User: A tryptophan sits in a loop at this site on a carbohydrate binding domain-containing protein from Actinomycetes. How does a minibinder meet it?

Target: MPAGWIDDFEGYAGDDVALGEAYTHLNAHTLTLSPDHKSSGSYGLAYAYDFTGAAFTGIGRPVVADWSGFTSLALWLRGDGSENAGALEIVADGVAFQYRFPLDDTSGQEIKVPFGEFEPAPWDTEHATAVLDAARLAKVTAFNLYLGRGGGTVTKGVVHVDDIRAE

Starting binder: MSKYTKAQLKLIQTASMFEEVDPELAEKFYKLIKKVKKNVKKGKIKVDEEEIEALFQEAYDKIKKAENQ

Here is the predicted structure of the unmutated complex.
């Protein structure tokens, strides 16, 4: 994959076990490669959540990188039409920076989030004014993708993602 | 474009992370989410910003107090 890329979902040869092994996992979900919902190539990610136990789920991977030359995080996203919500998280220079998105659009869209729109975790009072700037982007250590119950009745669904990268 | 503000999405997404560790706090978040969704359905999109900020301040204070014990 080119510099700045996290995953285009083409490197698994359609093997969902290999996909699952490439990510860290928190709480209940299922990851599968989807030939039907993608932005490019042969596969995208189908990220199926289950909130009947824990009310949120997460996947992640280490990204040990200098992203100081990039300006945004981009991905293709197809929601499931639910009132649930997700968060992108970049861990850089010891601080977790987050951006939140709804799951209501089912058409599939490229989303491009300037790093300056990421904010520290809402409870991180020590870093409350920190900015995801070039100095911190030089020390990226992880990417995480959270889905969570949005105060409604929908506890299961599938979100589709493809082409996750810095640009 | 999202029908929710950035502050409203933050409220909606964050509530679920408290369910196991502080259910009482999570319930306060969900009650406010219900109020926010009702107001947005009525076209009253920005009436809740001070209430959202106050709830996050309460959550910060609670977390900080627990960390100091």
């Amino acid at each position: 994959m080119p510099a700045g890329w996290i995953d285009d979902f083409e490197g698994y040869a359609g093997d969902d076990v290999a996909l699952g092994e490439a990510y860290t996992h928190l709480n209940a979900h299922t990851l599968t490669l989807s030939p039907d919902h993608k932005s490019s190539g042969s596969y995208g990610l189908a990220y199926a959540y289950d909130f009947t136990g824990a009310a949120f789920t997460g996947i992640g991977r280490p990204v040990v990188a200098d992203w100081s030359g990039f300006t945004s995080l981009a991905l293709w996203l197809r929601g499931d039409g639910s009132e649930n919500a997700g968060a992108l998280e970049i861990v850089a220079d010891g601080v977790a920076f987050q951006y939140r998105f709804p799951l209501d659009d089912t058409s599939g869209q490229e989303i491009k989030v300037p790093f300056g729109e990421f904010e520290p975790a809402p409870w991180d009072t020590e870093h409350a004014t920190a900015v995801l700037d070039a100095a911190r982007l030089a020390k990226v250590t992880a990417f995480n993708l959270y889905l969570g119950r949005g105060g409604g009745t929908v506890t299961k669904g599938v979100v589709h993602v493809d082409d996750i990268r810095a640009e | 474009m999202s029908k929710y503000t950035k502050a409203q999405l933050k409220l909606i997404q964050t509530a679920s992370m408290f369910e196991e560790v502080d259910p009482e706090l999570a319930e306060k978040f969900y009650k406010l989410i219900k109020k926010v969704k009702k107001n947005v359905k009525k076209g009253k999109i920005k009436v809740d910003e001070e209430e959202i900020e106050a709830l996050f301040q309460e959550a910060y204070d609670k977390i900080k107090k627990a960390e100091n014990q």

Advisor: That is the target's Trp123, which meets the binder's Met17, Tyr60 and Ile63. The binder's first helix lies across the target's strands, near Ala87 and Arg100, while the second reaches the loop from Arg149 to Gly151. Every structure and binding effect here is a computed prediction, not a measurement.

User: If the binder carries glutamine 13 to isoleucine and alanine 66 to arginine, does it bind more strongly?

Advisor: No, predicted binding stays about the same, so the start remains the running best. Ile13 keeps glutamine's packing against the target's Ala85, Gly86, Ala87 and Arg100 but cannot hydrogen-bond to Arg100. Position 66 has no lasting contact either way, and the binder's Lys6 loses its salt bridge to the target's Glu119. The swaps' separate effects are unknown.

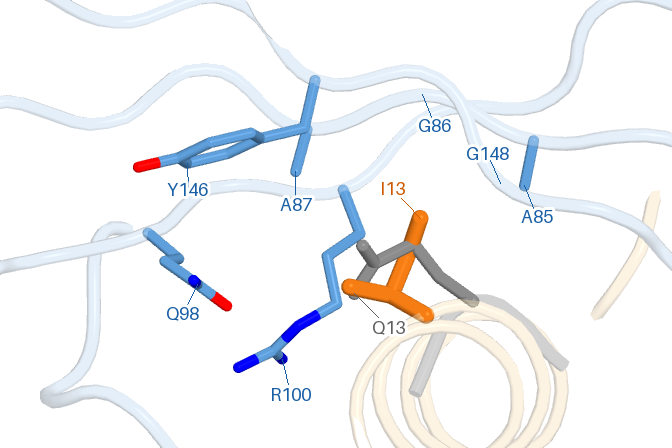
Glutamine 13 to isoleucine near Ala87 and Arg100, with the old side chain gray, the new one orange and target residues blue. Only one of the repeated predictions is pictured each time, with dashes for its possible hydrogen bonds; the discussion ignores those that don't recur across predictions.

User: Briefly, how does tyrosine 30 to arginine change binding?

Advisor: It sharply erodes predicted binding. The second-helix tyrosine rests against the target's Arg149 and Gly151, whereas the mutant has no reliable placement. Putting a positive charge beside Arg149 in place of a flat ring is a plausible cause.

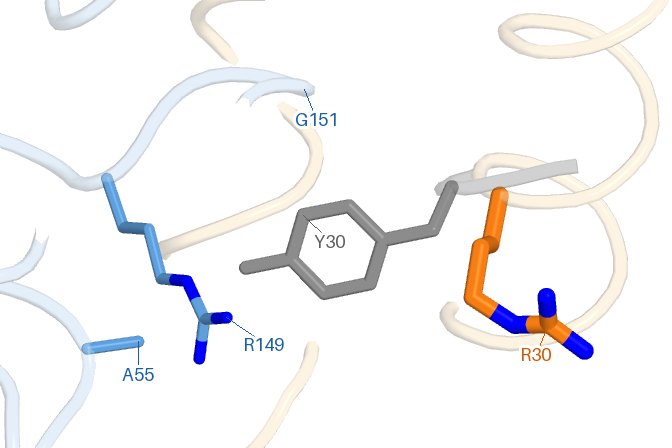
Tyrosine 30 to arginine near the target's Arg149 and Gly151.

User: Is binding better after lysine 10 to leucine, or not?

Advisor: Not better; it is predicted to be far worse. Leucine still touches the target's Arg100 and Pro122 from the first helix, so packing there explains little. Losing a positive charge near the target's Glu119 may matter.

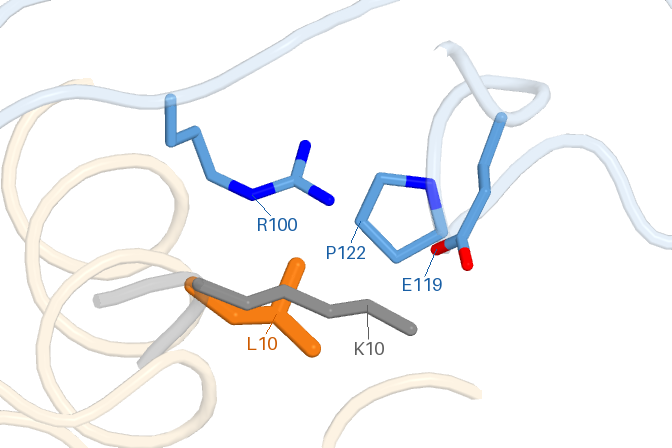
Lysine 10 to leucine near the target's Arg100, Glu119 and Pro122.

User: What does phenylalanine 18 to leucine do to binding?

Advisor: It strengthens predicted binding, and this mutant becomes the running best. Phenylalanine only grazes the target's Trp123, and leucine makes no lasting contact. Elsewhere, the binder's Tyr4 gains the target's Pro102 and Asp104, and its Ile12 gains Ala85, while its Lys6 lets go of Glu117 and Glu119. The benefit may be indirect, through how the first helix settles.

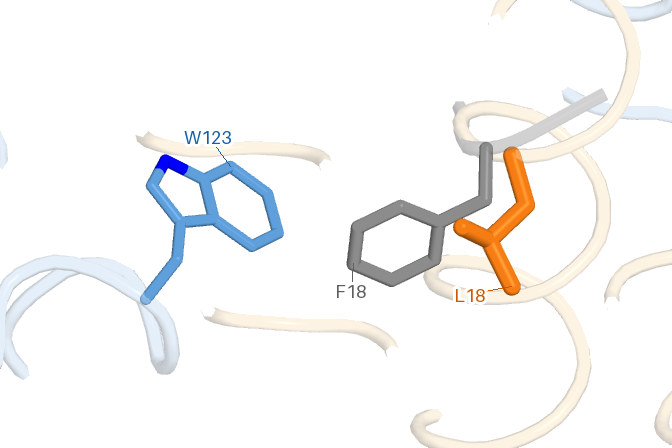
Phenylalanine 18 to leucine near the target's Trp123.

User: Would tyrosine 60 to arginine make binding stronger?

Advisor: No, it is predicted to weaken instead. The third-helix tyrosine lies against the target's Pro122 and Trp123. Arginine keeps Trp123, reaches Thr125 and hydrogen-bonds to the Pro122 backbone, but that apparently does not replace a ring against these nonpolar surfaces.

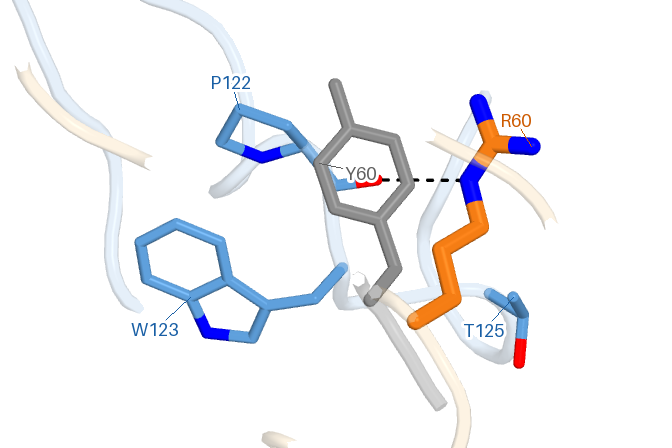
Tyrosine 60 to arginine near the target's Pro122, Trp123 and Thr125.

User: Explain how lysine 37 to leucine, with alanine 59 to leucine, changes binding.

Advisor: The pair boosts predicted binding, and both swaps join the running best. Lys37 by now only brushes the target's Glu83, while Leu37 nestles against Glu83 and Gly151. Position 59, in the third helix, has no regular target contact with either residue. Closer packing at 37 or a firmer helix bundle could help, but neither swap is tested alone.

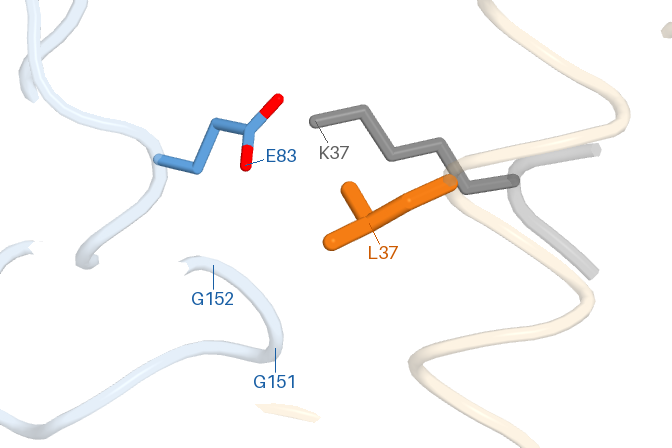
Lysine 37 to leucine near the target's Glu83 and Gly151.

User: Is binding better after glutamine 13 to isoleucine on its own?

Advisor: Better, yes, as modelled, making this the running best. Here glutamine touches the target's Ala87 and hydrogen-bonds to Arg100. Isoleucine gives up that bond but also covers Ala85 and Gly86, a patch of small residues that probably suits a hydrophobic side chain. The binder's Lys10 also gains a salt bridge to the target's Glu119. The earlier neutral result had Arg66 and a different background, either of which might explain the difference.

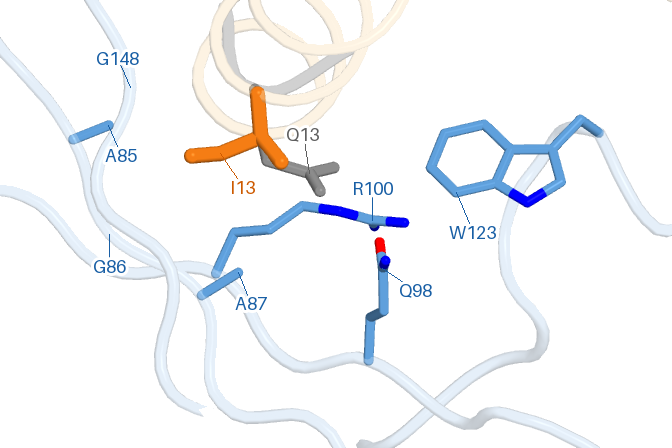
Glutamine 13 to isoleucine near the target's Ala85, Gly86, Ala87 and Arg100.

User: What do leucine 9 to serine and glutamate 19 to tyrosine do together?

Advisor: Nothing notable; predicted binding holds steady, and neither is kept. Serine retains leucine's contacts with the target's Arg100 and Phe101 but loses Pro102. Tyrosine forfeits glutamate's salt bridge to the target's Arg149 and only skims Ala55. New hydrogen bonds from the binder's N-terminus to the target's Asp104 and Asp105 may compensate.

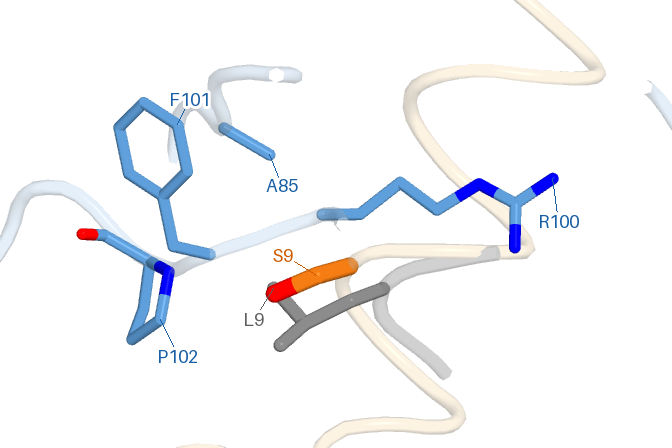
Leucine 9 to serine near the target's Arg100, Phe101 and Pro102.

User: If the binder carries serine 16 to valine, does binding strengthen?

Advisor: No, it is predicted to weaken greatly. Serine sits in the first helix against the target's Ala55 and Gly148, and with valine no convincing complex emerges. The space may be too tight for a branched side chain.

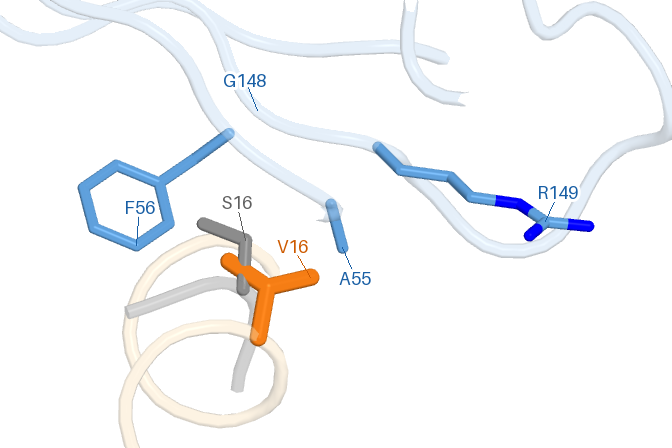
Serine 16 to valine near the target's Ala55 and Gly148.

User: How does isoleucine 33 to arginine affect binding?

Advisor: It severely erodes predicted binding. Isoleucine lightly touches the target's Gly150 and Gly151 from the second helix. Arginine presses against both and hydrogen-bonds to the Arg149 backbone, but the binder's Tyr30 loses its own bond to that backbone and its Glu19 loses the Arg149 salt bridge. The long, charged newcomer seems to disrupt its neighbors.

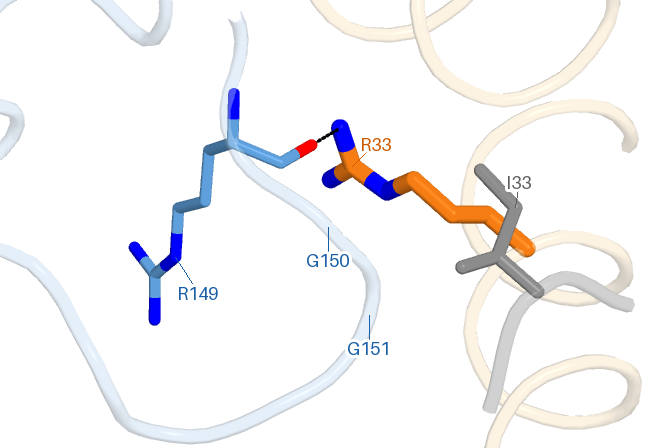
Isoleucine 33 to arginine near the target's Arg149, Gly150 and Gly151.

User: Is binding better after isoleucine 13 to glutamine plus lysine 31 to glutamate?

Advisor: No, the prediction is worse. Glutamine regains its hydrogen bond to the target's Arg100 but uncovers Ala85 and Gly86, and the binder's Lys10 loses its salt bridge. Position 31 stays off the target. This fits the earlier gain from isoleucine alone, although the charge reversal could contribute.

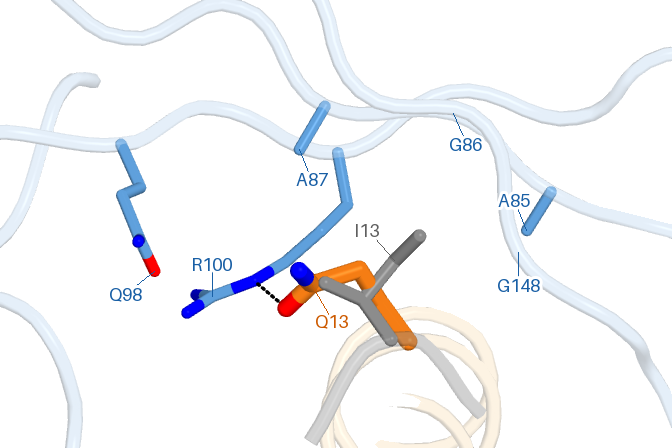
Isoleucine 13 to glutamine near the target's Ala85, Gly86 and Arg100.

User: What do serine 2 to glutamate and glutamate 50 to alanine do?

Advisor: Predicted binding holds steady. The binder's Ser2, in the opening loop, only flicks against the target's Pro102 and Asp104, and glutamate there makes no lasting contact. Neither residue at position 50 engages the target, so little is at stake.

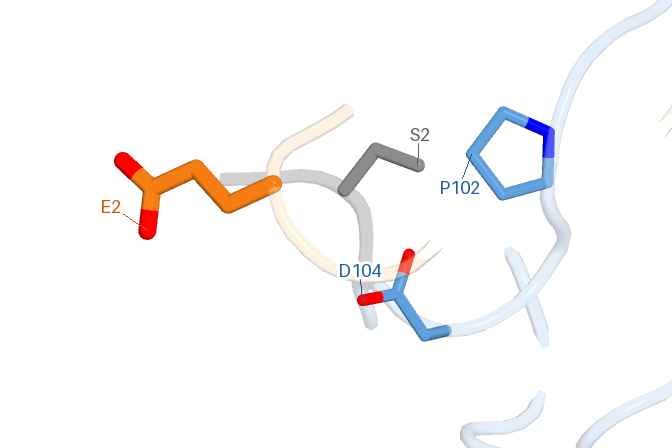
Serine 2 to glutamate near the target's Pro102 and Asp104.

User: With phenylalanine 56 to tyrosine, would the binder hold more tightly?

Advisor: No, its predicted hold weakens. The third-helix phenylalanine leans on the target's Pro122, which tyrosine scarcely reaches. The added hydroxyl may fit poorly in this nonpolar spot and shift the ring away.

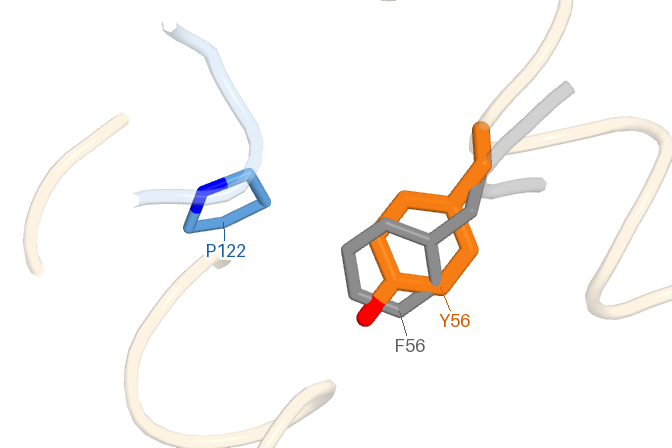
Phenylalanine 56 to tyrosine near the target's Pro122.

User: Explain briefly how lysine 10 to tyrosine changes binding.

Advisor: It erodes predicted binding by a wide margin. Tyrosine preserves the contacts with the target's Arg100 and Pro122 but cannot form the Glu119 salt bridge. Leucine also keeps the packing and fares poorly, which suggests that lysine's charge, perhaps with its flexibility, is what counts.

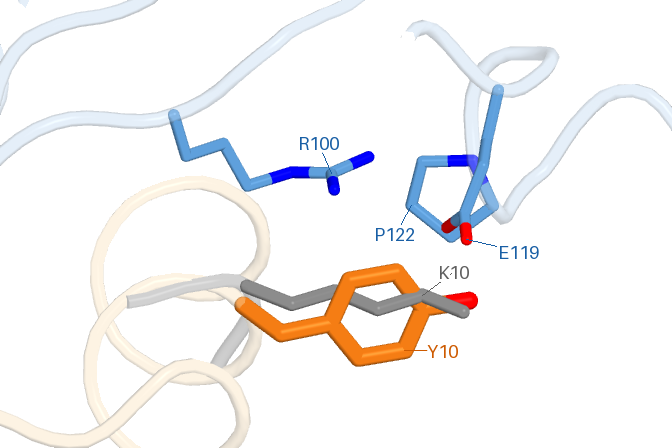
Lysine 10 to tyrosine near the target's Arg100, Glu119 and Pro122.

User: Is binding better after isoleucine 13 to asparagine, or not?

Advisor: It is far worse in the prediction. Asparagine keeps the target's Ala85 and Arg100 but loses Gly86 and Ala87. Being short and polar, it probably offers neither isoleucine's hydrophobic cover nor the reach for glutamine's hydrogen bond.

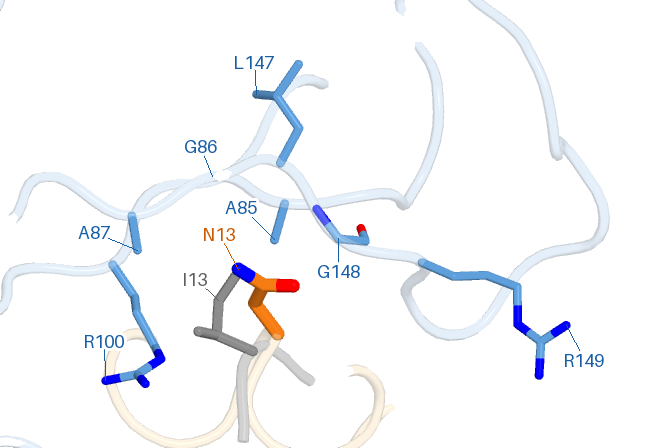
Isoleucine 13 to asparagine near the target's Gly86, Ala87 and Arg100.

User: What does glutamate 20 to lysine do to binding?

Advisor: Nothing notable is predicted. Glutamate has no persistent target contact, and lysine picks up the target's Ala54. This end of the first helix seems peripheral enough to accept either charge.

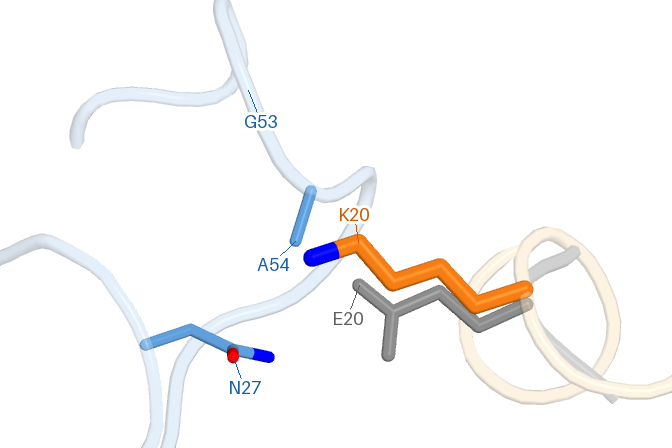
Glutamate 20 to lysine near the target's Ala54.

User: If the binder carries glutamate 19 to histidine, does binding get stronger?

Advisor: No, computed binding stays about the same. Histidine keeps the contact with the target's Ala55 and drops the Arg149 salt bridge. As the Tyr19 mutant also suggests, that bridge appears dispensable, perhaps because it is exposed to water.

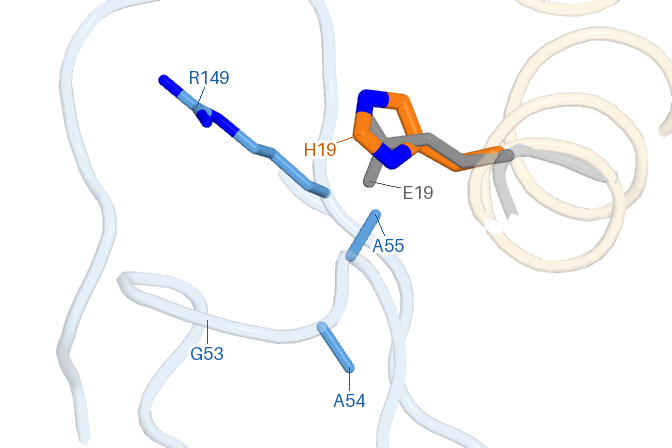
Glutamate 19 to histidine near the target's Ala55 and Arg149.

User: How does serine 16 to glutamine change binding?

Advisor: It drastically erodes predicted binding. Serine tucks against the target's Ala55 and Gly148, but the glutamine mutant finds no dependable binding position. Since nonpolar valine and polar glutamine both fare poorly, size is the likely problem.

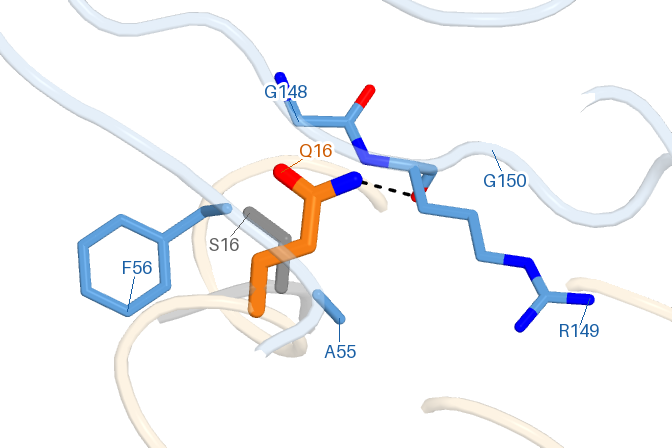
Serine 16 to glutamine near the target's Ala55, Gly148 and Arg149.

User: Is binding better after serine 2 to alanine?

Advisor: Not better; it is essentially unchanged in the prediction. Serine just brushes the target's Pro102 and Asp104, and alanine just brushes Asp104. The hydroxyl seems to add little, so the running best stands.

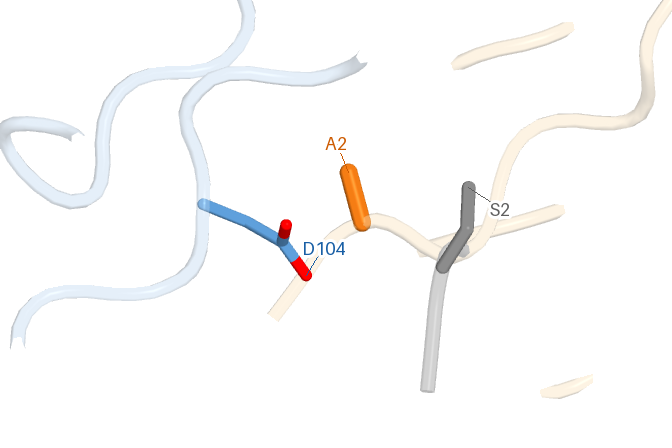
Serine 2 to alanine near the target's Asp104, with the old binder overlaid on the new pose.

User: Which design is best overall, and what does this target want?

Advisor: The best carries phenylalanine 18 to leucine, lysine 37 to leucine, alanine 59 to leucine and glutamine 13 to isoleucine. It is predicted to bind far better than the start, with a confidently modelled interface.

Final binder: MSKYTKAQLKLIITASMLEEVDPELAEKFYKLIKKVLKNVKKGKIKVDEEEIEALFQELYDKIKKAENQ

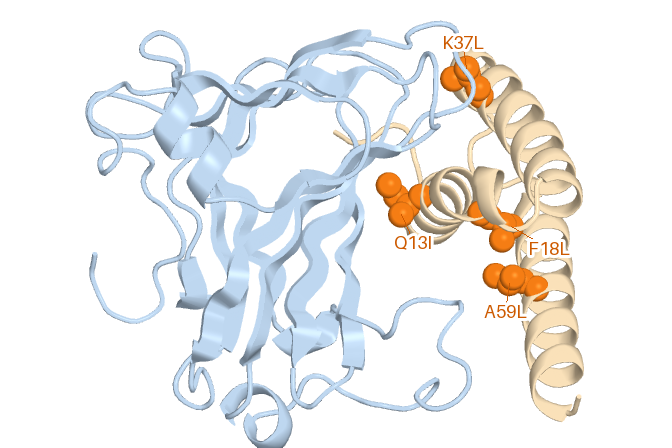
The whole final complex, with the target pale blue, the binder pale orange and side chains that differ from the start as orange spheres.

The predictions favor a first helix with hydrophobic Ile13 over the target's Ala85 to Ala87, small Ser16 against Ala55 and Gly148, and positive Lys10 beside Glu119. The binder's Met17 meets the target's Phe56, Trp123 and Tyr146, though no swap tests it. Leucine is favored over phenylalanine at binder position 18, apparently indirectly.

On the flanks, they favor the binder's Tyr30 and Ile33 along the target's Arg149 loop, and its Phe56 and Tyr60 by the loop from Pro122 to Thr125. The binder's Leu37 and Leu59 are supported only as a pair, while positions 2, 19 and 20 tolerate the changes tried.

In the binder, the predictions argue against enlarging Ser16, replacing Lys10 with leucine or tyrosine, making position 13 polar, adding a hydroxyl to Phe56, or putting arginine at 30, 33 or 60, even where it offers a new hydrogen bond.